Side-chain replacements in a nanobody against a thioesterase

The target was a 4-hydroxybenzoyl-CoA thioesterase of the thioesterase superfamily, from Alphaproteobacteria.

Target sequence: MPRHLHPIRVYYEDTDAGGIVYHSCYLNFAERARTEMVRDLGISQQSLLQEGTAFAVRRAVVDFLRPARLDDLLTVETELCSVGGASLDLAQTIRRNDDGTELVRIEVRLGYITLSGRPTRLPAAMRDLFGTWISERQ

Starting nanobody, numbered sequentially along the chain: QVQLQESGGGLVQPGGSLRLSCAASGSGVGLLLVGWYRQPPGKQREWVATITSSGRTYYADSVKGRFAISRDNAKNTVYLQMNDLKPEDTAVYYCNALKGPSESWGQGTQVTVSS

The two are predicted to dock like this:
């Protein structure tokens, strides 16, 4: 599976009084990476939203292994693990660039929903596009 | 609701070329994804190629290097250029488009590759 790479610089706004990245900020970094992955595939989330659908996080499991600090340069690695009828399963890893240390591990399930929050099936063209992304790793 | 009309199918000899067209009409032209699918005789429908609204293209392994998908947004039309055609490319070719949660399918155009 090809991994999507997204760079993050840690800024003051990301840190707490202890000088480390506040745990919820890692979810924001992960979301930015997923957004850029979808953009790179050629899917406009703004167009989906205007037409009444969106991806929403249904489940996230996060392991906080080691902290990031102010001015660290990080990479969010995103892998698409599987495509369901109305969902995507992703694995995201946040690493510090200077030593390659794994800082945070995230398992994410995205649901494809209408804006009322109801699950809706991924259209065939979207599932096939995502399936191509998975198969290119093989 | 988007309506799709395929055209350009026909009978062609092995090694020949055809260009399929998929013209879109109806409400809204901001199609997110447009794809070509095909159903060979006696087999299930299979994916062939996809073009995104940003113009990125994706192909099934069986057609890479021989087929090219493109779009003309001014005409709301997506094309499938099929080169070096082989008998196994014989199928009914369908256009598929996504608009919001909705998918639309064309009625299909027959491509027959035969000597």
């Amino acid at each position: 599976m090809p991994r999507h790479l997204h760079p993050i610089r840690v800024y003051y706004e990301d840190t707490d009084a202890g000088g480390i990245v506040y745990h919820s900020c890692y979810l924001n970094f992960a979301e930015r990476a997923r957004t850029e992955m979808v953009r790179d595939l050629g899917i406009s989330q703004q167009s989906l939203l205007q037409e009444g659908t969106a991806f929403a996080v249904r489940r996230a499991v996060v392991d906080f292994l080691r902290p990031a600090r102010l001015d660290d340069l990080l990479t969010v690695e995103t892998e698409l693990c599987s495509v369901g009828g109305a969902s995507l399963d992703l694995a995201q890893t946040i690493r510090r660039n200077d030593d390659g240390t794994e800082l945070v591990r995230i398992e994410v399930r995205l649901g494809y929903i209408t804006l009322s929050g109801r699950p809706t099936r991924l259209p065939a063209a979207m599932r096939d596009l995502f399936g191509t992304w998975i198969s290119e790793r093989q | 609701q988007v309506q799709l009309q395929e055209s350009g199918g026909g009978l062609v000899q092995p090694g020949g070329s055809l260009r399929l067209s998929c013209a879109a009409s109806g409400s809204g032209v901001g199609l997110l994804l447009v794809g070509w699918y095909r159903q060979p005789p006696g087999k299930q429908r299979e994916w062939v190629a996809t073009i995104t609204s940003s113009g990125r293209t994706y192909y099934a392994d069986s057609v890479k290097g021989r087929f090219a998908i493109s779009r003309d947004n001014a005409k709301n039309t997506v094309y499938l250029q099929m080169n070096d055609l082989k008998p196994e490319d014989t199928a009914v070719y369908y256009c598929n488009a996504l608009k919001g949660p909705s998918e639309s399918w064309g009625q299909g155009t027959q491509v027959t590759v035969s000597s």

All structures and binding effects described here were computed rather than measured.

The first mutant, S54L in CDR2, had stronger predicted binding than the starting nanobody. Ser54 had only grazed the target's Gly42. Leucine packed against target residues Arg39, Gly42, Ile43 and Ser44, where a helix gives way to a loop, and its backbone formed a hydrogen bond with that of Gly42. The larger, nonpolar side chain probably covered surface that serine could not reach. Although the binder's Trp47 lost contact with the target's Thr132, this mutant became the parent for the next replacements.

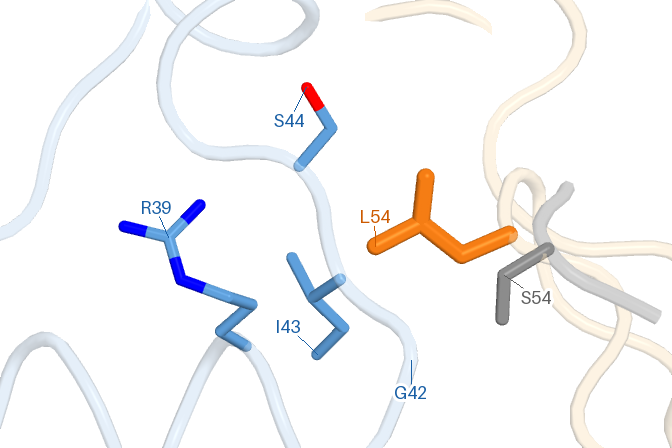
S54L beside target residues Arg39, Gly42, Ile43 and Ser44, with the old side chain in gray, the new one in orange and the target's residues in blue. Here and below, any dashes link polar atoms that lie close in one sampled model; the text counts only contacts that most of the models share.

With the CDR2 pair L54M/Y58K, predicted binding was far weaker. In the parent, Leu54 lay against the target's Arg39 to Ser44 stretch, while Tyr58 hydrogen-bonded to the backbone of the target's Leu41 and packed against Leu129. The mutant could not be placed reliably on the target, so its contacts are unknown. Trading an aromatic ring for a charge beside nonpolar residues could be costly, but neither replacement was tested alone. The parent was kept.

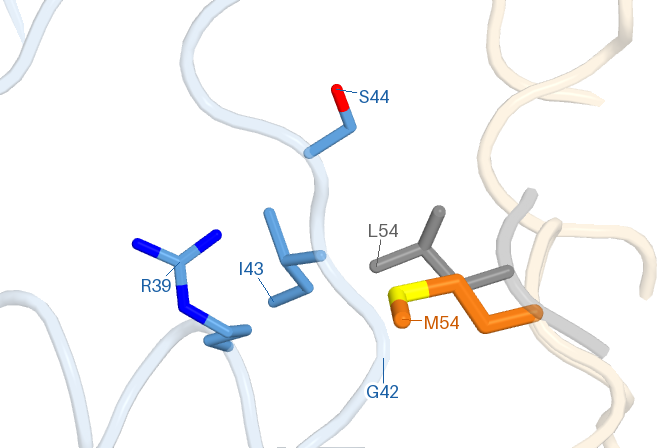
L54M with target residues Arg39, Gly42, Ile43 and Ser44.

L98F, in CDR3, strengthened predicted binding. Leu98 had packed against the target's Pro123 and Met126, whereas phenylalanine contacted Pro123 and Leu48. A broad ring plausibly suited this nonpolar patch. Elsewhere, the binder's Leu33 lost contact with the target's Ala125, and its Pro101 with the target's Thr53. Phe98 was carried forward.

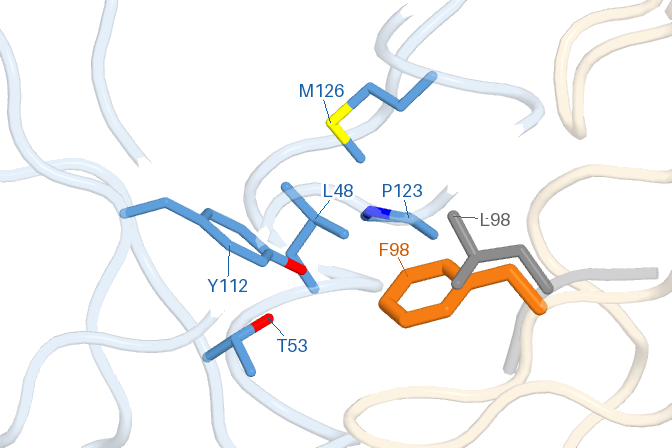
L98F with target residues Leu48, Thr53, Tyr112, Pro123 and Met126.

Predicted binding was weaker for K99N, also in CDR3. Lys99 had packed against the target's Glu51 and formed a salt bridge with it. Asparagine, shorter and uncharged, scarcely reached the glutamate, and losing both the packing and the charge pair was the likely cost. The binder's Leu33 regained contact with the target's Ala125, but the mutant was dropped.

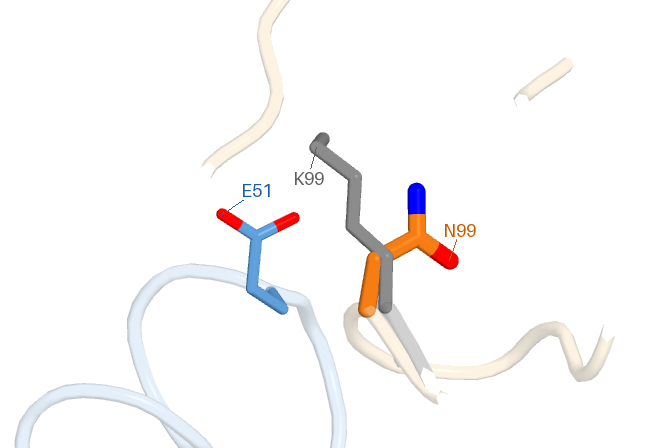
K99N with the target's Glu51.

The double mutant L33F/P101D had far stronger predicted binding. In CDR1, Leu33 had packed against the target's Met126, and phenylalanine extended this to Ile43 and Ala125, spanning nonpolar residues distant in sequence. In CDR3, Pro101 had only brushed the target's Glu51 and Thr53, whereas aspartate packed against Thr53 and Thr120 and formed a salt bridge with Arg118. The binder's Ser53 also gained hydrogen bonds to the target backbone at Gly42 and Ser44, while its Leu32 and Arg56 lost some packing. This comparison could not divide the credit between the replacements, and both entered the parent.

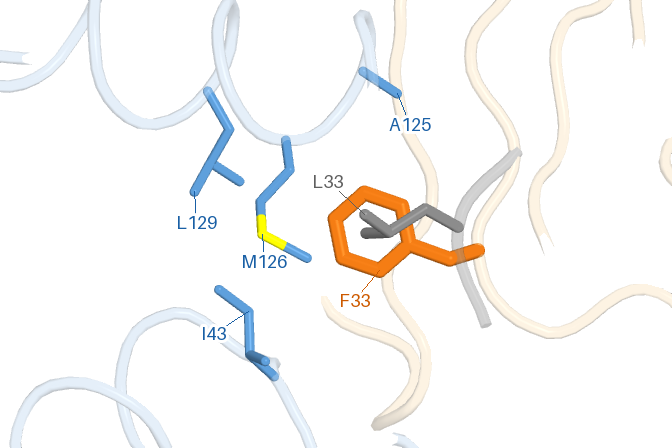
L33F with target residues Ile43, Ala125, Met126 and Leu129.

S53Q, in CDR2, made predicted binding stronger. Ser53 had hydrogen-bonded to the target backbone at Gly42 and Ser44. Glutamine kept the backbone-to-backbone bond with Gly42 and the bond to Ser44, gave up the other bond to Gly42, and added packing against Ser44. Its length probably let it lie against the loop while still offering a polar tip. The binder's Arg56 also recovered contact with the target's Leu41, and Gln53 was retained.

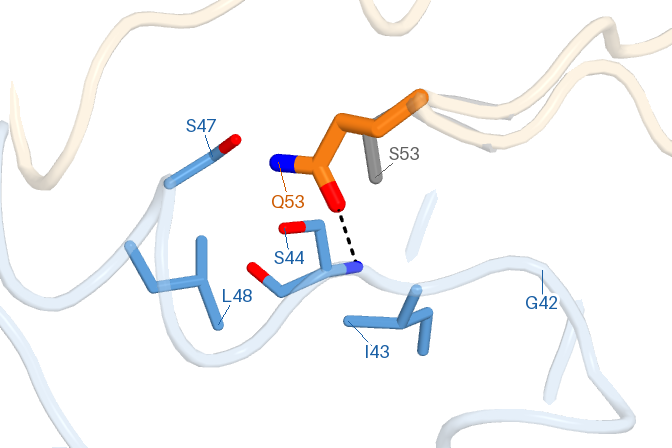
S53Q with target residues Gly42, Ile43, Ser44, Ser47 and Leu48.

For T50F, in CDR2, predicted binding was stronger. Thr50 had hardly reached the target's Ala125, but phenylalanine packed against Ala125, Asp128 and Leu129 along one face of a helix, suggesting that the ring filled an underused space. Nearby, the binder's Phe98 gained contact with the target's Ala125, and Asp101 gained a hydrogen bond to Thr120. The binder's Phe33 lost the target's Met126, and framework residue Tyr37 lost Ala124. This mutant became the parent.

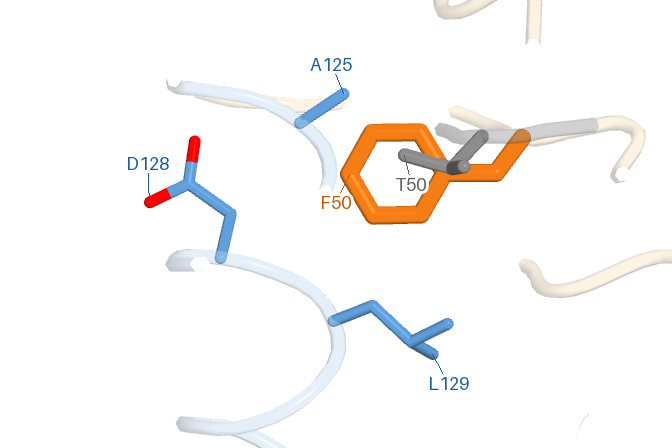
T50F with target residues Ala125, Asp128 and Leu129.

The CDR2 reversion Q53S weakened predicted binding. Where glutamine had packed against the target's Ser44 and hydrogen-bonded to its backbone, serine made only glancing contact with Gly42, Ile43 and Ser44. This agreed with the earlier comparison and suggested that reach mattered here. Gln53 stayed.

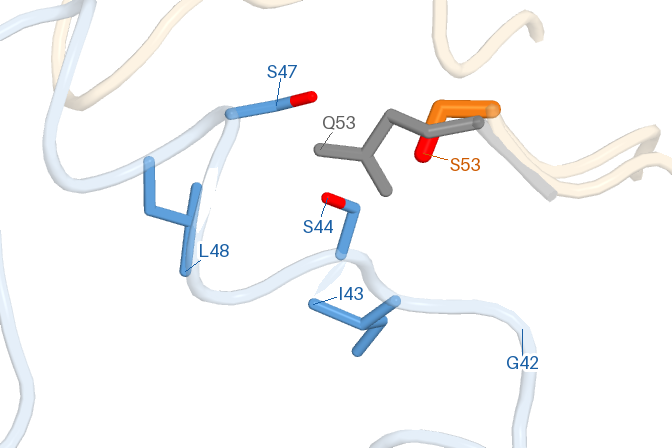
Q53S with target residues Gly42, Ile43, Ser44, Ser47 and Leu48.

L31M, in CDR1, left predicted binding essentially unchanged. Leu31 had just skimmed the target's Glu51, and methionine was similarly loose against Ser44, Ser47 and Glu51, so the position seemed peripheral. The salt bridge between the binder's Lys99 and the target's Glu51 disappeared without an evident penalty. The replacement was not adopted.

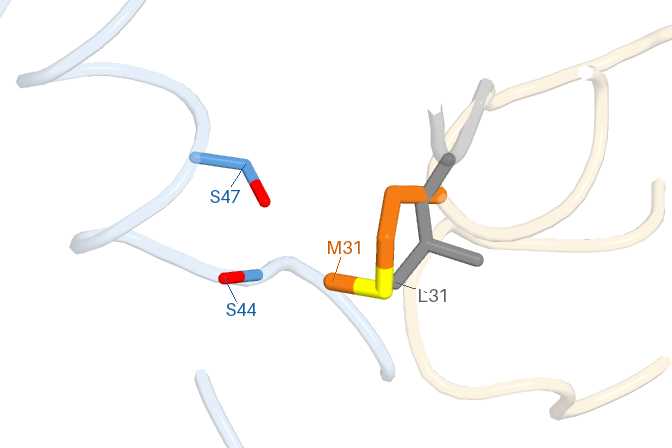
L31M with target residues Ser44 and Ser47.

Predicted binding became weaker with the CDR3 reversion F98L. Both side chains packed against the target's Pro123, Ala125 and Met126, so their own contacts did not explain the difference. However, the binder's Phe33 lost contact with the target's Ile43, and Tyr37 stopped packing against Asp128. The ring may have helped to seat its neighbors. The parent kept Phe98.

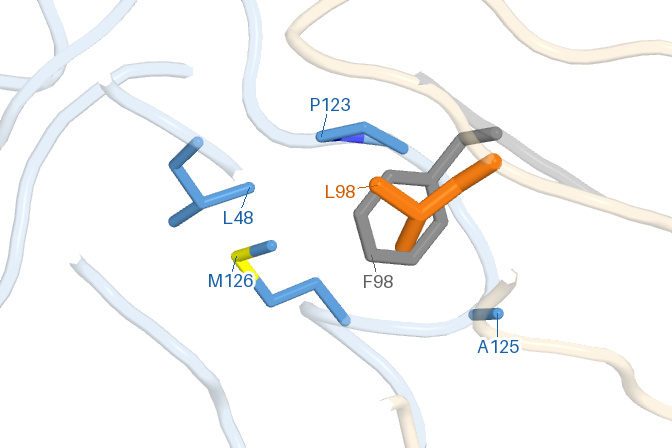
F98L with target residues Leu48, Pro123, Ala125 and Met126.

Q53N, in CDR2, gave far weaker predicted binding. Asparagine has the same amide as glutamine on a chain one carbon shorter, and it kept the hydrogen bond to the backbone of the target's Ser44 but lost the packing. The binder's Tyr37 also lost its bond to the target's Ala125, Trp47 its contact with Asp128, and Leu54 its contact with Arg39. Keeping the bond with a shorter chain may have pulled the nanobody out of position, which could explain why this mutant fared worse than the serine one. It was discarded.

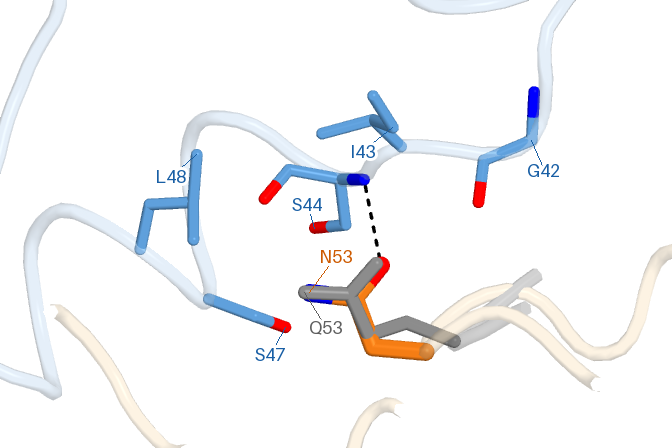
Q53N with target residues Gly42, Ile43, Ser44, Ser47 and Leu48.

With K99Y, in CDR3, predicted binding was about the same. Tyrosine could not reproduce the lysine's salt bridge to the target's Glu51, but it still packed against that residue. Taken with K99N, this suggested that reaching the glutamate mattered more than pairing with its charge. Lys99 remained in the parent.

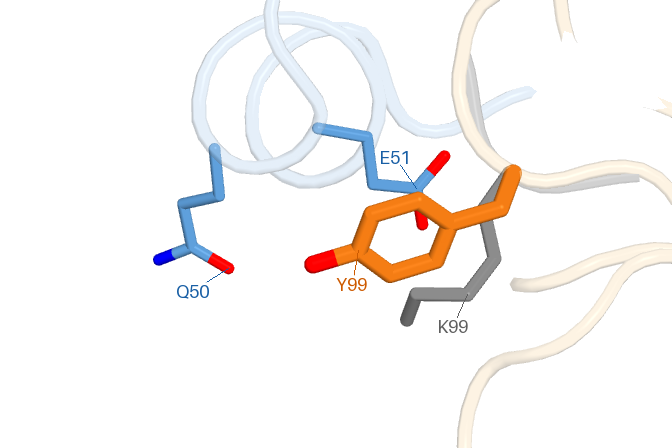
K99Y with target residues Gln50 and Glu51.

Predicted binding was far weaker for L54Y, in CDR2. Tyrosine packed against the target's Gly42 and Ser44 and hydrogen-bonded to Ser44, but it lacked leucine's contacts with Arg39 and Ile43 and the backbone bond to Gly42. The binder's Thr52 lost its own bond to Gly42, and Gln53 exchanged the target's Ser44 for a hydrogen bond to Ser47. The rigid ring apparently displaced this part of CDR2, and the new polar contacts did not compensate. Leu54 was kept.

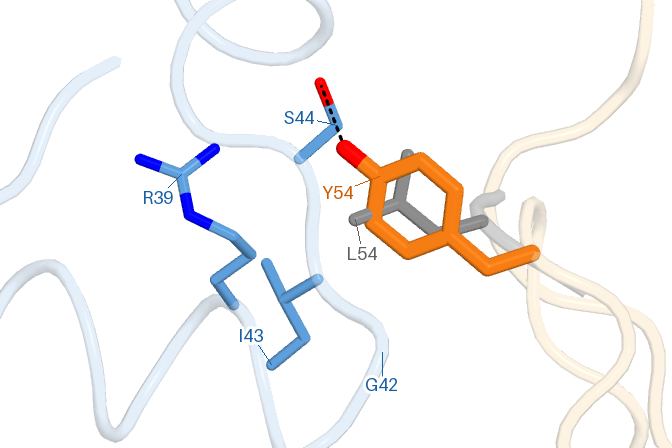
L54Y with target residues Arg39, Gly42, Ile43 and Ser44.

F33L, in CDR1, made predicted binding weaker. Phe33 had packed against the target's Ile43, Ala125 and Leu129, all of which the smaller leucine touched only lightly. This isolated one half of the earlier double mutant and showed that the ring contributed, at least in this parent, probably by filling the space between loop and helix. The reversion was dropped.

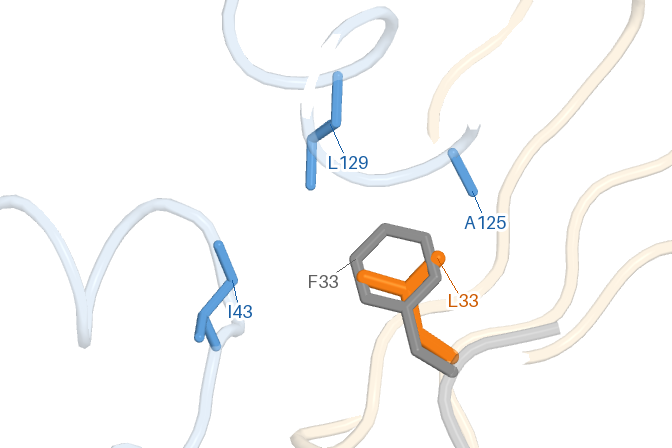
F33L with target residues Ile43, Ala125 and Leu129.

At the same position, F33I gave far weaker predicted binding. Isoleucine packed against the target's Ala125, Met126 and Leu129 but missed Ile43. In CDR2, Gln53 shifted from the target's Ser44 to Ser47, and Leu54 lost Arg39. Being nonpolar was evidently not enough, and branching close to the backbone may have made isoleucine a poorer fit than leucine. Phe33 stayed.

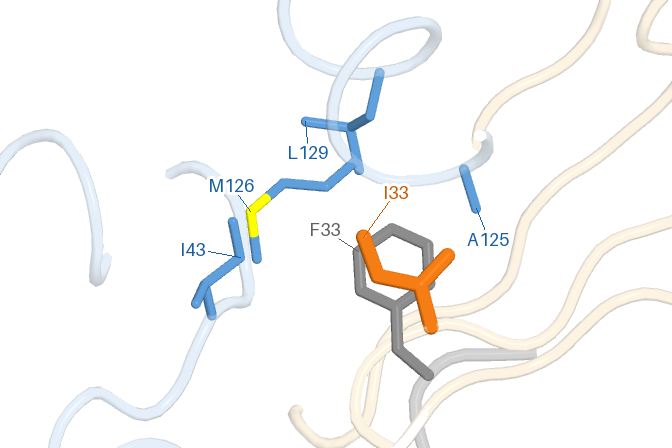
F33I with target residues Ile43, Ala125, Met126 and Leu129.

L54F, in CDR2, made predicted binding far weaker. Like tyrosine, phenylalanine packed only against the target's Gly42 and Ser44, losing Arg39, Ile43 and the backbone bond to Gly42. The binder's Thr52 and Gln53 again lost their bonds to the target backbone, and Trp47 lost Asp128. New contacts from the binder's Leu32, Gln53 and Glu103 did not make up for this. Since both aromatic residues behaved alike, the ring was a likelier cause than tyrosine's hydroxyl. The parent was kept.

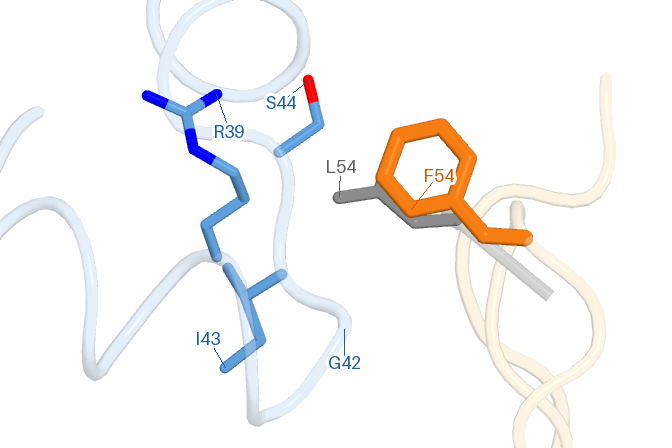
L54F with target residues Arg39, Gly42, Ile43 and Ser44.

The best design overall was therefore L33F/T50F/S53Q/S54L/L98F/P101D. Its predicted binding was far stronger than that of the starting nanobody, and its interface was modelled with confidence.

Final sequence: QVQLQESGGGLVQPGGSLRLSCAASGSGVGLLFVGWYRQPPGKQREWVAFITQLGRTYYADSVKGRFAISRDNAKNTVYLQMNDLKPEDTAVYYCNAFKGDSESWGQGTQVTVSS

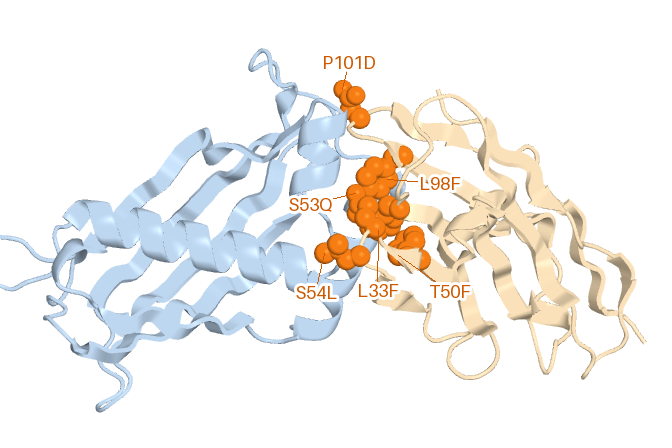
The whole final complex, with the target in pale blue, the binder in pale orange and the side chains that differ from the start as orange spheres.

The predictions favored phenylalanine at binder positions 33, 50 and 98, covering a largely nonpolar target surface formed by Ile43, Pro123, Ala125, Met126 and Leu129. Against the target's Arg39 to Ser44 stretch, they favored leucine at binder position 54 and the long, polar glutamine at 53, with Thr52, Arg56 and Tyr58 adding hydrogen bonds to the target backbone. The binder's Tyr37, Trp47 and Glu103 contacted the target's Ala124 to Thr132 helix, though they were never varied.

Binder position 99 seemed to need enough length to pack against the target's Glu51, with charge optional. Asp101 lay against the target's Thr53 and Thr120, but its separate value was untested, and its salt bridge to Arg118 was absent from the final model. The predictions disfavored aromatic rings at binder position 54, shorter side chains at 53 and 99, the smaller aliphatic residues tried at 33 and 98, and the L54M/Y58K pair. Larger side chains were favored where they added packing while leaving CDR2 bonded to the target's backbone.